Q: Let's work through one designed binder, change by change. What are the two sequences?

A: The target is an archease domain-containing protein from bacteria.
Target sequence: MKRYRVFDHTADLGIEVFGKTQADLFSRAALALFDLLVEGVDAQTTASTEARKLVIDGADSADLFVNFLREILYLFNGEGFLLTECRIAQIAERRLRADIRGRRYDARKDRVKTEIKAVTYHQAAVVQTARGWQGRVVFDV
The binder is a minibinder of 80 residues.
Starting binder sequence: MRVKFRLGELKILKDSFKNFEEVKKKYKDSEDIRRAWFHLFQFLLDNMDKLKKGEVLEIKGVRFKVLEKTDDYVVIEDLN

Predicted complex (target, then binder):
């Protein structure tokens, strides 16, 4: 099920993501980024996953969101880490802790859908609404 | 490592992406330094105009020095 909406894609790529909680918003945003990045080989493949822990800081919730997604993007661009699971263990306005799992990108099996170079502050927002939490962010492609 | 970034949105993106391949090669054994360079590249998109020669930045626990700043480019070096 698609848990996000693409917008503003004439020059860059933007997404809006919703979650019932702030933690849910952040975990869904990380998975949405990977849905944009890579056409996955069967998500039911369980072999050779590795776990990591992240601690991310920010000046406010929007900065925390950008910083978090920048680290997630680094893991793919810098390490070939394909995120498969993301659990936000703790989250506040200026810090989060996440437990993530992923596998190694294999150029013979995996296909990049979108080359994302950066997570920008353009239109970056994290807001609490009556229904939950909404996040918005634009990527440079 | 020392990297020159031409100023301008598209130039920063292009220089960052190309130089990150070199960072990955040079710092094959240090994830912390690779991570810091990646985040420095993200930082430059928002802050390149504000940098001044001699300034020391700390990104993800790694320090970087601005060696040169002109109207056309900036040169940055990790202090590791």
């Amino acid at each position: 099920m698609k848990r996000y909406r693409v917008f503003d894609h004439t020059a860059d790529l933007g997404i809006e993501v919703f979650g019932k909680t702030q933690a849910d918003l952040f975990s869904r945003a990380a998975l949405a980024l990977f849905d944009l990045l890579v056409e996955g080989v069967d998500a039911q493949t369980t072999a050779s996953t590795e776990a990591r822990k992240l601690v991310i800081d920010g000046a406010d919730s929007a900065d925390l969101f950008v910083n978090f997604l920048r680290e997630i993007l680094y893991l793919f661009n810098g390490e070939g880490f394909l995120l498969t699971e993301c659990r936000i263990a703790q989250i506040a306005e200026r810090r989060l802790r996440a437990d993530i799992r992923g596998r190694r990108y294999d150029a013979r099996k995996d296909r990049v859908k979108t080359e994302i170079k950066a997570v920008t502050y353009h239109q970056a927002a994290v807001v609490q609404t009556a229904r939950g939490w909404q996040g918005r962010v634009v990527f440079d492609v | 490592m020392r990297v020159k970034f031409r100023l301008g949105e598209l130039k920063i993106l292009k220089d960052s992406f190309k130089n990150f391949e070199e960072v990955k090669k040079k710092y094959k054994d240090s994830e912390d330094i690779r991570r810091a360079w990646f985040h420095l590249f993200q930082f430059l998109l928002d802050n390149m105009d504000k940098l001044k020669k001699g300034e020391v930045l700390e990104i993800k626990g790694v320090r970087f020095k601005v060696l040169e700043k002109t109207d056309d480019y900036v040169v940055i070096e990790d202090l590791n």
Structures and binding outcomes alike are computed, with a model judging each interface; nothing here is measured.

Q: Where on the target does the binder sit?

A: On a patch with mixed character. The target offers helix residues R70, E71, L73, Y74, N77, G78 and E79, strand residues K117, A118, V119 and D140, and loop residues E115, I116 and Y121. So there is a greasy, aromatic part around L73 and Y74, with acids and bases around it. The binder meets it with helix 1 (L13, F17, F20, K24) and helix 2 (E31, R34, R35, F38, H39, Q42, D46). Each trial changes the parent, meaning the best design so far.

Q: Trial 1 is F17W. In the starting design, binder F17 on helix 1 packs against the target's E115 and K117. Say whether F17W raises binding.

A: It does, by a plain margin in the prediction, so W17 joins the parent. W17 still packs on target E115 and K117 and now reaches N77 too. The likely reason is size: tryptophan is a larger aromatic and can cover more of the target.

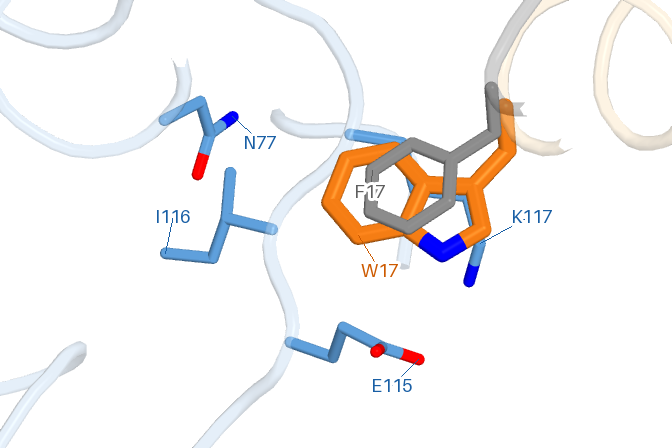
Close-up of F17W, with the old side chain in gray, the new one in orange and target residues, including N77, E115 and K117, in blue. The close-ups each come from a single predicted structure, whose polar contacts are dashed; only those that persist from model to model count as bonds in the text.

Q: Trial 2 is L13Q/R34S. Binder L13, on helix 1, packs on the target's K117 and D140. Binder R34, on helix 2, forms a salt bridge with target E79. What's the binding verdict?

A: Unfavorable: binding is predicted to be far weaker, and the parent stays as it was. Q13 still packs on K117 and D140, but S34 is left with only a faint touch on Y74, and the binder's E31 loses its salt bridge with target R52. Swapping a greasy side chain for a polar one, and a charged one for a short one, may both cost something; this trial can't separate them.

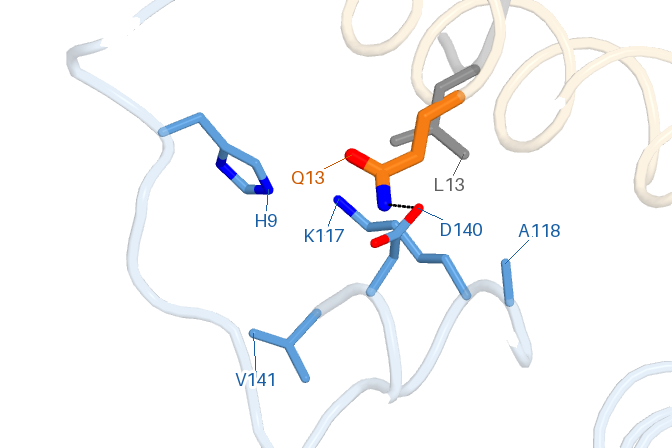
Close-up of L13Q beside target residues including K117 and D140.

Q: Trial 3 is M48L. Binder M48 is on helix 2 but has no steady contact with the target. Which direction does the affinity move?

A: Upward, plainly, in the prediction, and L48 is carried forward. L48 has no steady target contact either, so the contacts don't explain the gain.

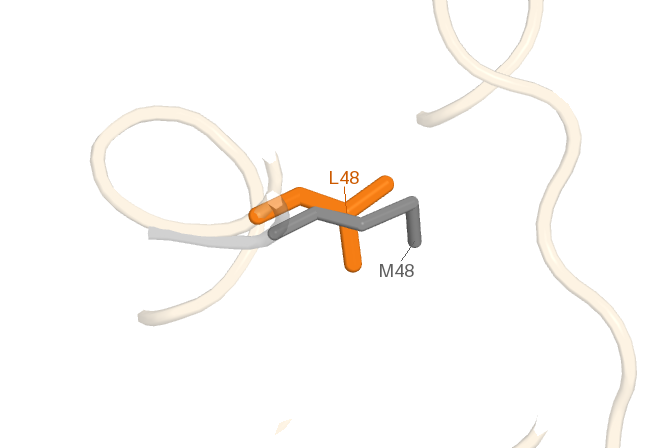
Close-up of M48L, where no target residue is near enough to be drawn.

Q: Trial 4 is R34V. In the parent, R34 packs on target Y74 and pairs with target E79. Claim: the R34V variant and the parent bind the target about equally. True or false?

A: True, about equally, as far as the model can tell, and the parent keeps R34. V34 only grazes Y74, and the salt bridge with E79 is gone. Nearby, binder E31 gains a backbone hydrogen bond to Y74 but loses its salt bridge with R52 and its packing on E79, while binder R35 now packs on E71. The lost charge pair may be offset by these shifts, or may never have been worth much.

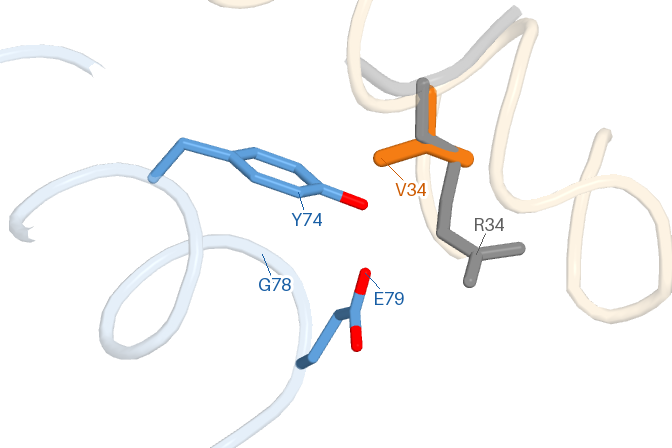
Close-up of R34V beside target residues Y74, G78 and E79.

Q: Trial 5 is K11E, on helix 1. K11 has no steady contact with the target. Say whether the change raises binding.

A: It doesn't; predicted binding is flat, and K11 stays. E11 makes no steady target contact either. Even a reversed charge seems to matter little at this position, presumably because it lies away from the interface.

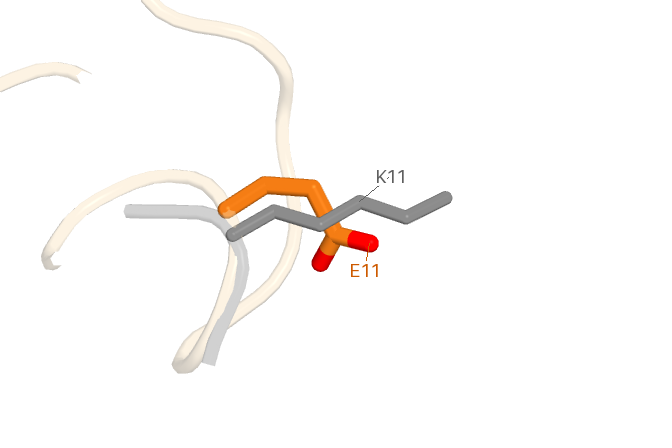
Close-up of K11E, where no target residue is near enough to be drawn.

Q: Trial 6 is W17F, which puts the original residue back. W17 packs on target N77, E115 and K117. What's the binding verdict?

A: Unfavorable: predicted binding is plainly weaker, and the parent keeps W17. F17 still packs on E115 and K117 but no longer on N77. This mirrors trial 1, now with L48 in place, and again fits the idea that the larger aromatic suits this spot.

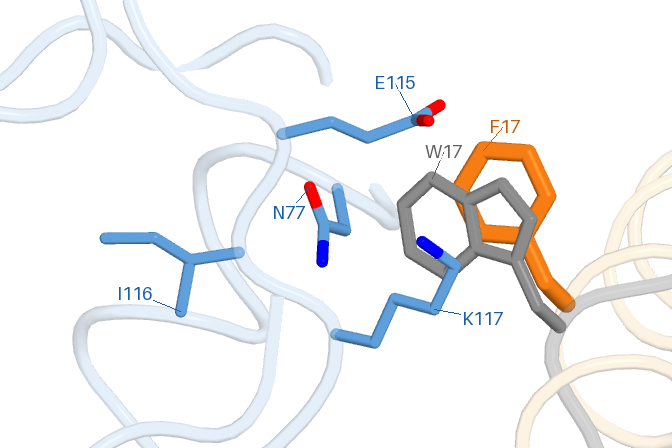
Close-up of W17F beside target residues including N77, E115 and K117.

Q: Trial 7 is R35I/F43H, both on helix 2. Binder R35 packs on target Y74 and forms a salt bridge with target E71, though it also lies near the like-charged R52. Binder F43 just brushes target R70. Which direction does the affinity move?

A: Sharply downward in the prediction, and the parent is unchanged. The model can't place this variant with confidence, so there are no new contacts to read. Isoleucine carries no charge to answer E71, which may be part of the problem, but F43H changed at the same time.

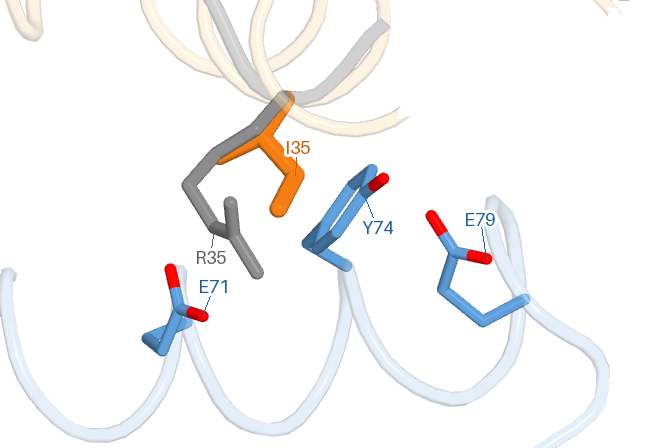
Close-up of R35I, laid onto the earlier design's pose, beside target residues E71, Y74 and E79.

Q: Trial 8 is R34K/F38Y. R34 packs on target Y74 and pairs with E79, while binder F38, also on helix 2, packs on L73, Y74 and N77. Claim: the variant and the parent bind the target about equally. True or false?

A: False; the variant is predicted to bind far worse, and the parent stands. Again the model settles on no reliable placement. Lysine keeps the positive charge at 34, so the hydroxyl that tyrosine brings to a greasy contact is a reasonable suspect, though the pair was never split.

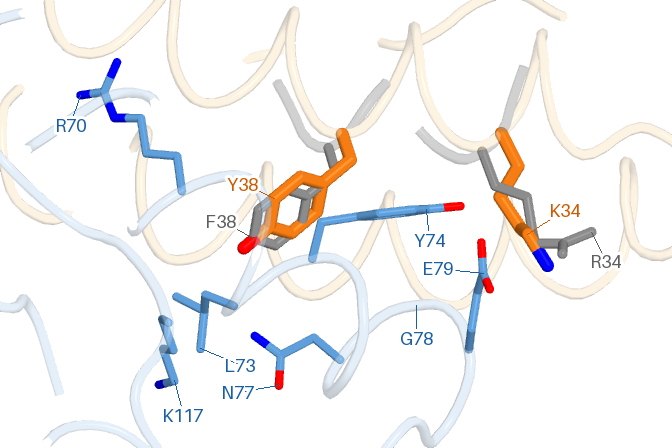
Close-up of R34K and F38Y beside target residues including L73, Y74, N77 and E79.

Q: Trial 9 is E31L/L48Q. Binder E31, on helix 2, pairs with target R52 and packs on target E79, whose charge is the same as its own. L48 still has no steady target contact. Say whether the change raises binding.

A: It does, plainly, in the prediction, and both L31 and Q48 are carried forward. L31 still packs on E79 but gives up the pairing with R52. Binder R34 trades its salt bridge with E79 for packing on G78 and a hydrogen bond to that residue's backbone, and R35 now packs on E71. Removing an acid that sat beside E79 may help, but Q48 arrived with it, so neither earns sole credit.

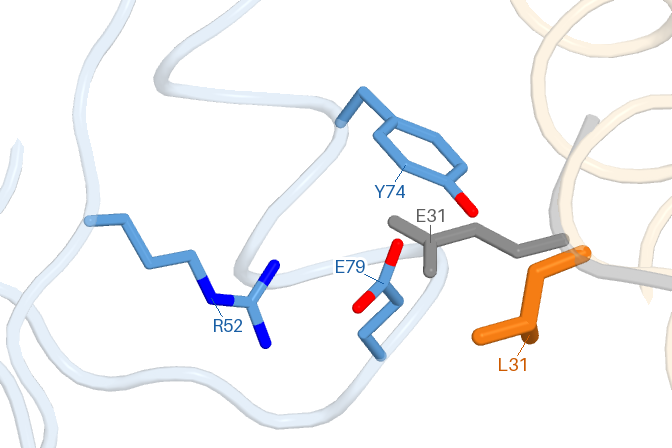
Close-up of E31L beside target residues R52, Y74 and E79.

Q: Trial 10 is L7K/R34V/F41M/V74I. R34 packs on target Y74 and G78 and hydrogen-bonds to the backbone of G78. Binder L7 (a loop), F41 (helix 2) and V74 (a strand) have no steady target contact. What's the binding verdict?

A: Favorable: predicted binding is plainly stronger, and all four changes join the parent. V34 only skims Y74, the other new residues still lack steady target contacts, and W17 no longer packs on N77. The interface has thinned, if anything, so the contacts don't explain the gain, and no single change can claim it.

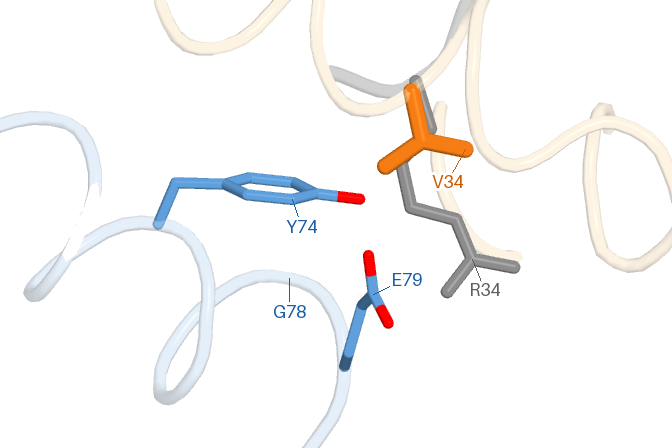
Close-up of R34V in this variant, beside target residues Y74, G78 and E79.

Q: Trial 11 is W17N/R35L/F38V/H39W. In the parent, W17 packs on target E115 and K117; R35 packs on E71 and Y74 and pairs with E71; F38 packs on L73 and Y74; and H39, on helix 2, packs on R70 and E71 and hydrogen-bonds to E71. Which direction does the affinity move?

A: Sharply downward in the prediction, and the parent stays. The model finds no placement it trusts. Aromatic bulk goes at 17 and 38 and a charge goes at 35, any of which could hurt, but four changes at once leave the blame shared.

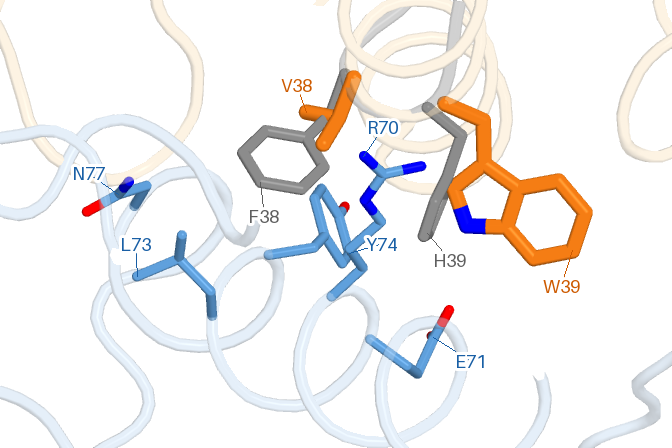
Close-up of F38V and H39W, laid onto the earlier design's pose, beside target residues R70, E71, L73, Y74 and N77.

Q: Trial 12 is F20N. Binder F20, on helix 1, packs on target Y74, N77 and G78. Claim: the variant and the parent bind the target about equally. True or false?

A: False; the variant is predicted to bind far worse, and F20 stays. No confident placement survives this change, and here it acts alone. Asparagine is smaller and polar, so it probably can't replace the greasy aromatic contact with Y74.

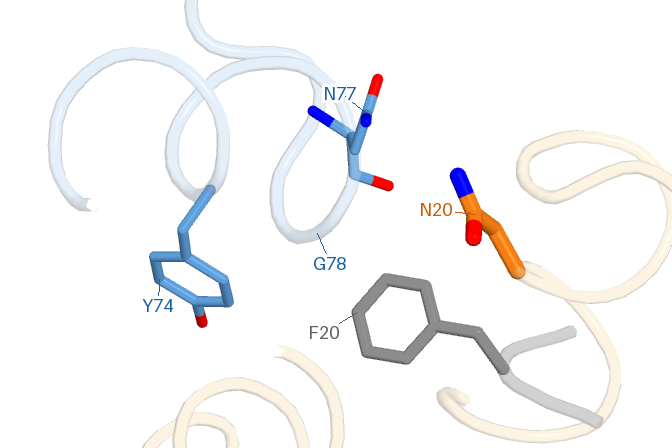
Close-up of F20N, laid onto the earlier design's pose, beside target residues Y74, N77 and G78.

Q: Trial 13 is L13M/Q42I. L13 packs on target K117 and D140. Binder Q42, on helix 2, packs on R70 and A118 and hydrogen-bonds to R70 and to the backbone of K117 and V119. Say whether the change raises binding.

A: It doesn't; it lowers predicted binding by a large margin, and the parent stays. M13 packs on K117 and gains a backbone hydrogen bond to D140. I42 still packs on R70 and A118 but has lost every hydrogen bond. F20 also lets go of Y74, and H39 stops packing on E71. Isoleucine's side chain can't hydrogen-bond, which may well matter, though L13M shares the trial.

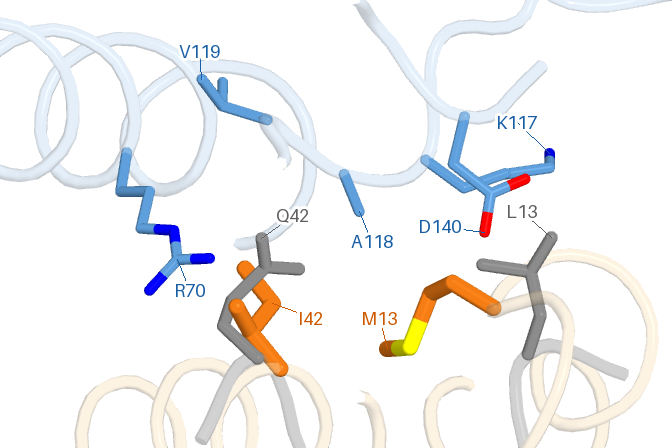
Close-up of L13M and Q42I beside target residues R70, K117, A118, V119 and D140.

Q: Trial 14 is L31V/L45I, both on helix 2. L31 packs on target E79 and makes a backbone hydrogen bond to Y74. Binder L45 has only a light touch on A118 and D140. What's the binding verdict?

A: Unfavorable: predicted binding is plainly weaker, and the parent stays. V31 merely grazes Y74 and E79, while I45 touches the target as lightly as L45 did. Valine is shorter than leucine, which may explain the looser fit at 31, but L45I can't be ruled out.

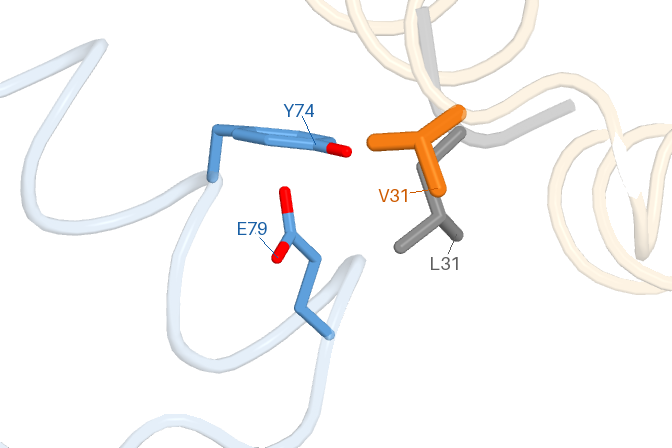
Close-up of L31V beside target residues Y74 and E79.

Q: Trial 15 is K24I/L31N. Binder K24, on helix 1, packs on target G78 and hydrogen-bonds to the backbone of N77. L31 packs on E79, with its backbone bonded to Y74. Which direction does the affinity move?

A: Sharply downward in the prediction, and the parent is kept. N31 keeps the contacts of L31, but I24 only brushes N77 and G78, with no hydrogen bond. W17 shifts from E115 to N77, and L13 lets go of D140. Losing the polar lysine looks the likelier cost, but the trial doesn't isolate it.

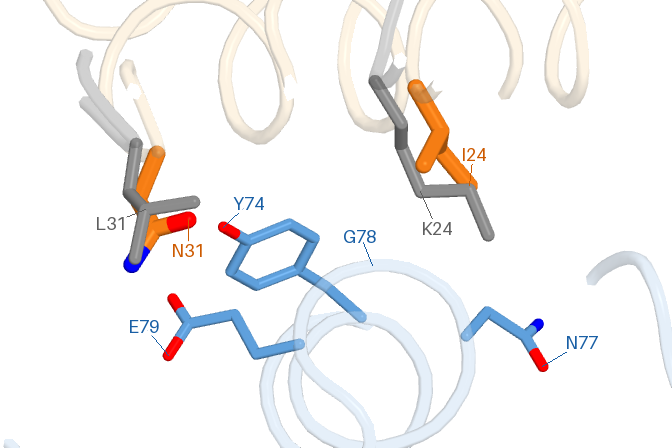
Close-up of K24I and L31N beside target residues Y74, N77, G78 and E79.

Q: Trial 16 is V34L. V34 only skims target Y74. Claim: the variant and the parent bind the target about equally. True or false?

A: True, about equally, by the prediction, and V34 stays. L34 does pack on Y74 and G78, yet this extra contact brings no predicted gain. Greasy bulk at this position seems to be tolerated rather than needed.

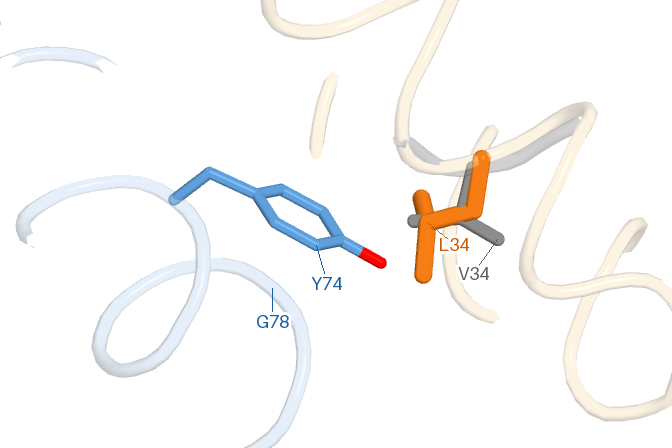
Close-up of V34L beside target residues Y74 and G78.

Q: Trial 17 is V34R/Q42D. V34 lightly touches Y74, while Q42 packs on R70 and A118 and hydrogen-bonds to R70 and to the backbone of K117 and V119. Say whether the change raises binding.

A: It doesn't; predicted binding falls by a large margin, and the parent stays. R34 hydrogen-bonds to the backbone of G78, and D42 forms a salt bridge with R70. But D42 loses the backbone bonds to K117 and V119, F20 loses Y74 and N77, and L13 loses K117. One new charge pair apparently doesn't make up for all that. Earlier parents carried R34 without trouble, which points toward Q42D, though only as an inference.

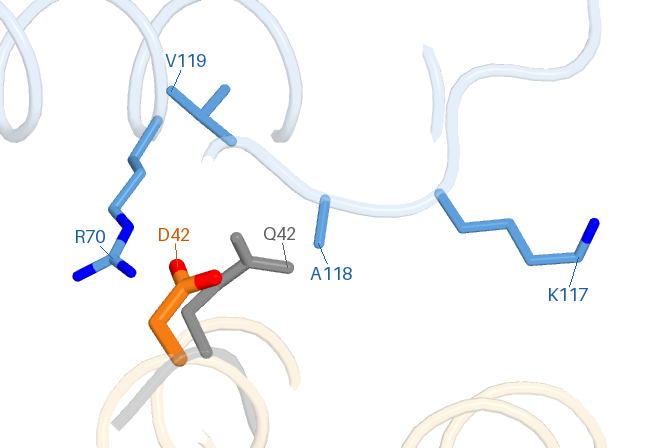
Close-up of Q42D beside target residues R70, K117, A118 and V119.

Q: Which design comes out best overall?

A: The parent set in trial 10. It differs from the start by L7K, F17W, E31L, R34V, F41M, M48Q and V74I, and is predicted to bind far better than the starting design, with a confidently modelled interface.
Final binder sequence: MRVKFRKGELKILKDSWKNFEEVKKKYKDSLDIVRAWFHLMQFLLDNQDKLKKGEVLEIKGVRFKVLEKTDDYIVIEDLN

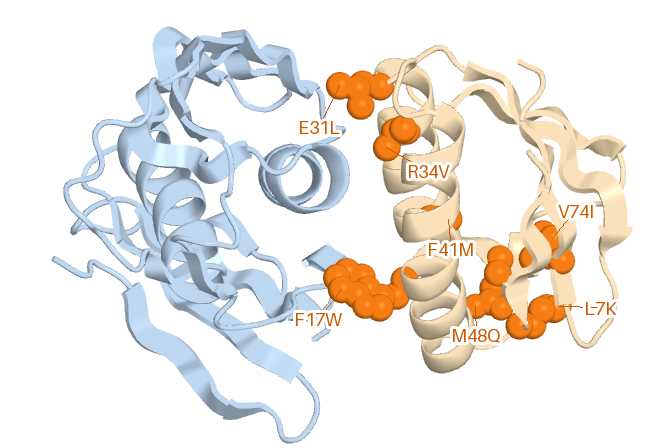
The whole final complex, target in pale blue and binder in pale orange, with the side chains that differ from the start shown as orange spheres.

Q: So what does this target want from a binder?

A: The predictions favor large aromatics on helix 1. At 17, tryptophan beats phenylalanine in both directions of the swap. At 20, phenylalanine against Y74, N77 and G78 looks essential, since asparagine alone undoes the modelled complex. F38, on L73 and Y74, probably belongs with them, but its replacements were only tried alongside other changes.

Q: And the polar positions?

A: Around the greasy center, the predictions favor side chains that match their neighbors: Q42 for R70 and the backbone of K117 and V119, K24 for the backbone of N77, and R35 for E71. Every variant that altered one of these fares far worse, but always with a partner change, so the case is strong rather than proven. H39 on E71 and D46, which pairs with R70, fit the same pattern; H39 was changed only within a group, and D46 never.

Q: What about 13, 31 and 34?

A: Leucine is the safe choice at 13, as glutamine and methionine both came with large predicted losses, each in a pair. At 31, leucine arrived with a gain, and valine and asparagine with losses, again never alone. Position 34 is forgiving: arginine, valine and leucine look interchangeable in the single swaps, so a salt bridge to E79 isn't required there.

Q: What should a designer avoid?

A: Small or polar replacements for the buried aromatics, greasy ones where a side chain makes hydrogen bonds, and the assumption that one new salt bridge will repay lost contacts. Positions away from the target deserve some attention too: K11E changes nothing, yet M48L alone helps in the prediction, for reasons the contacts don't show.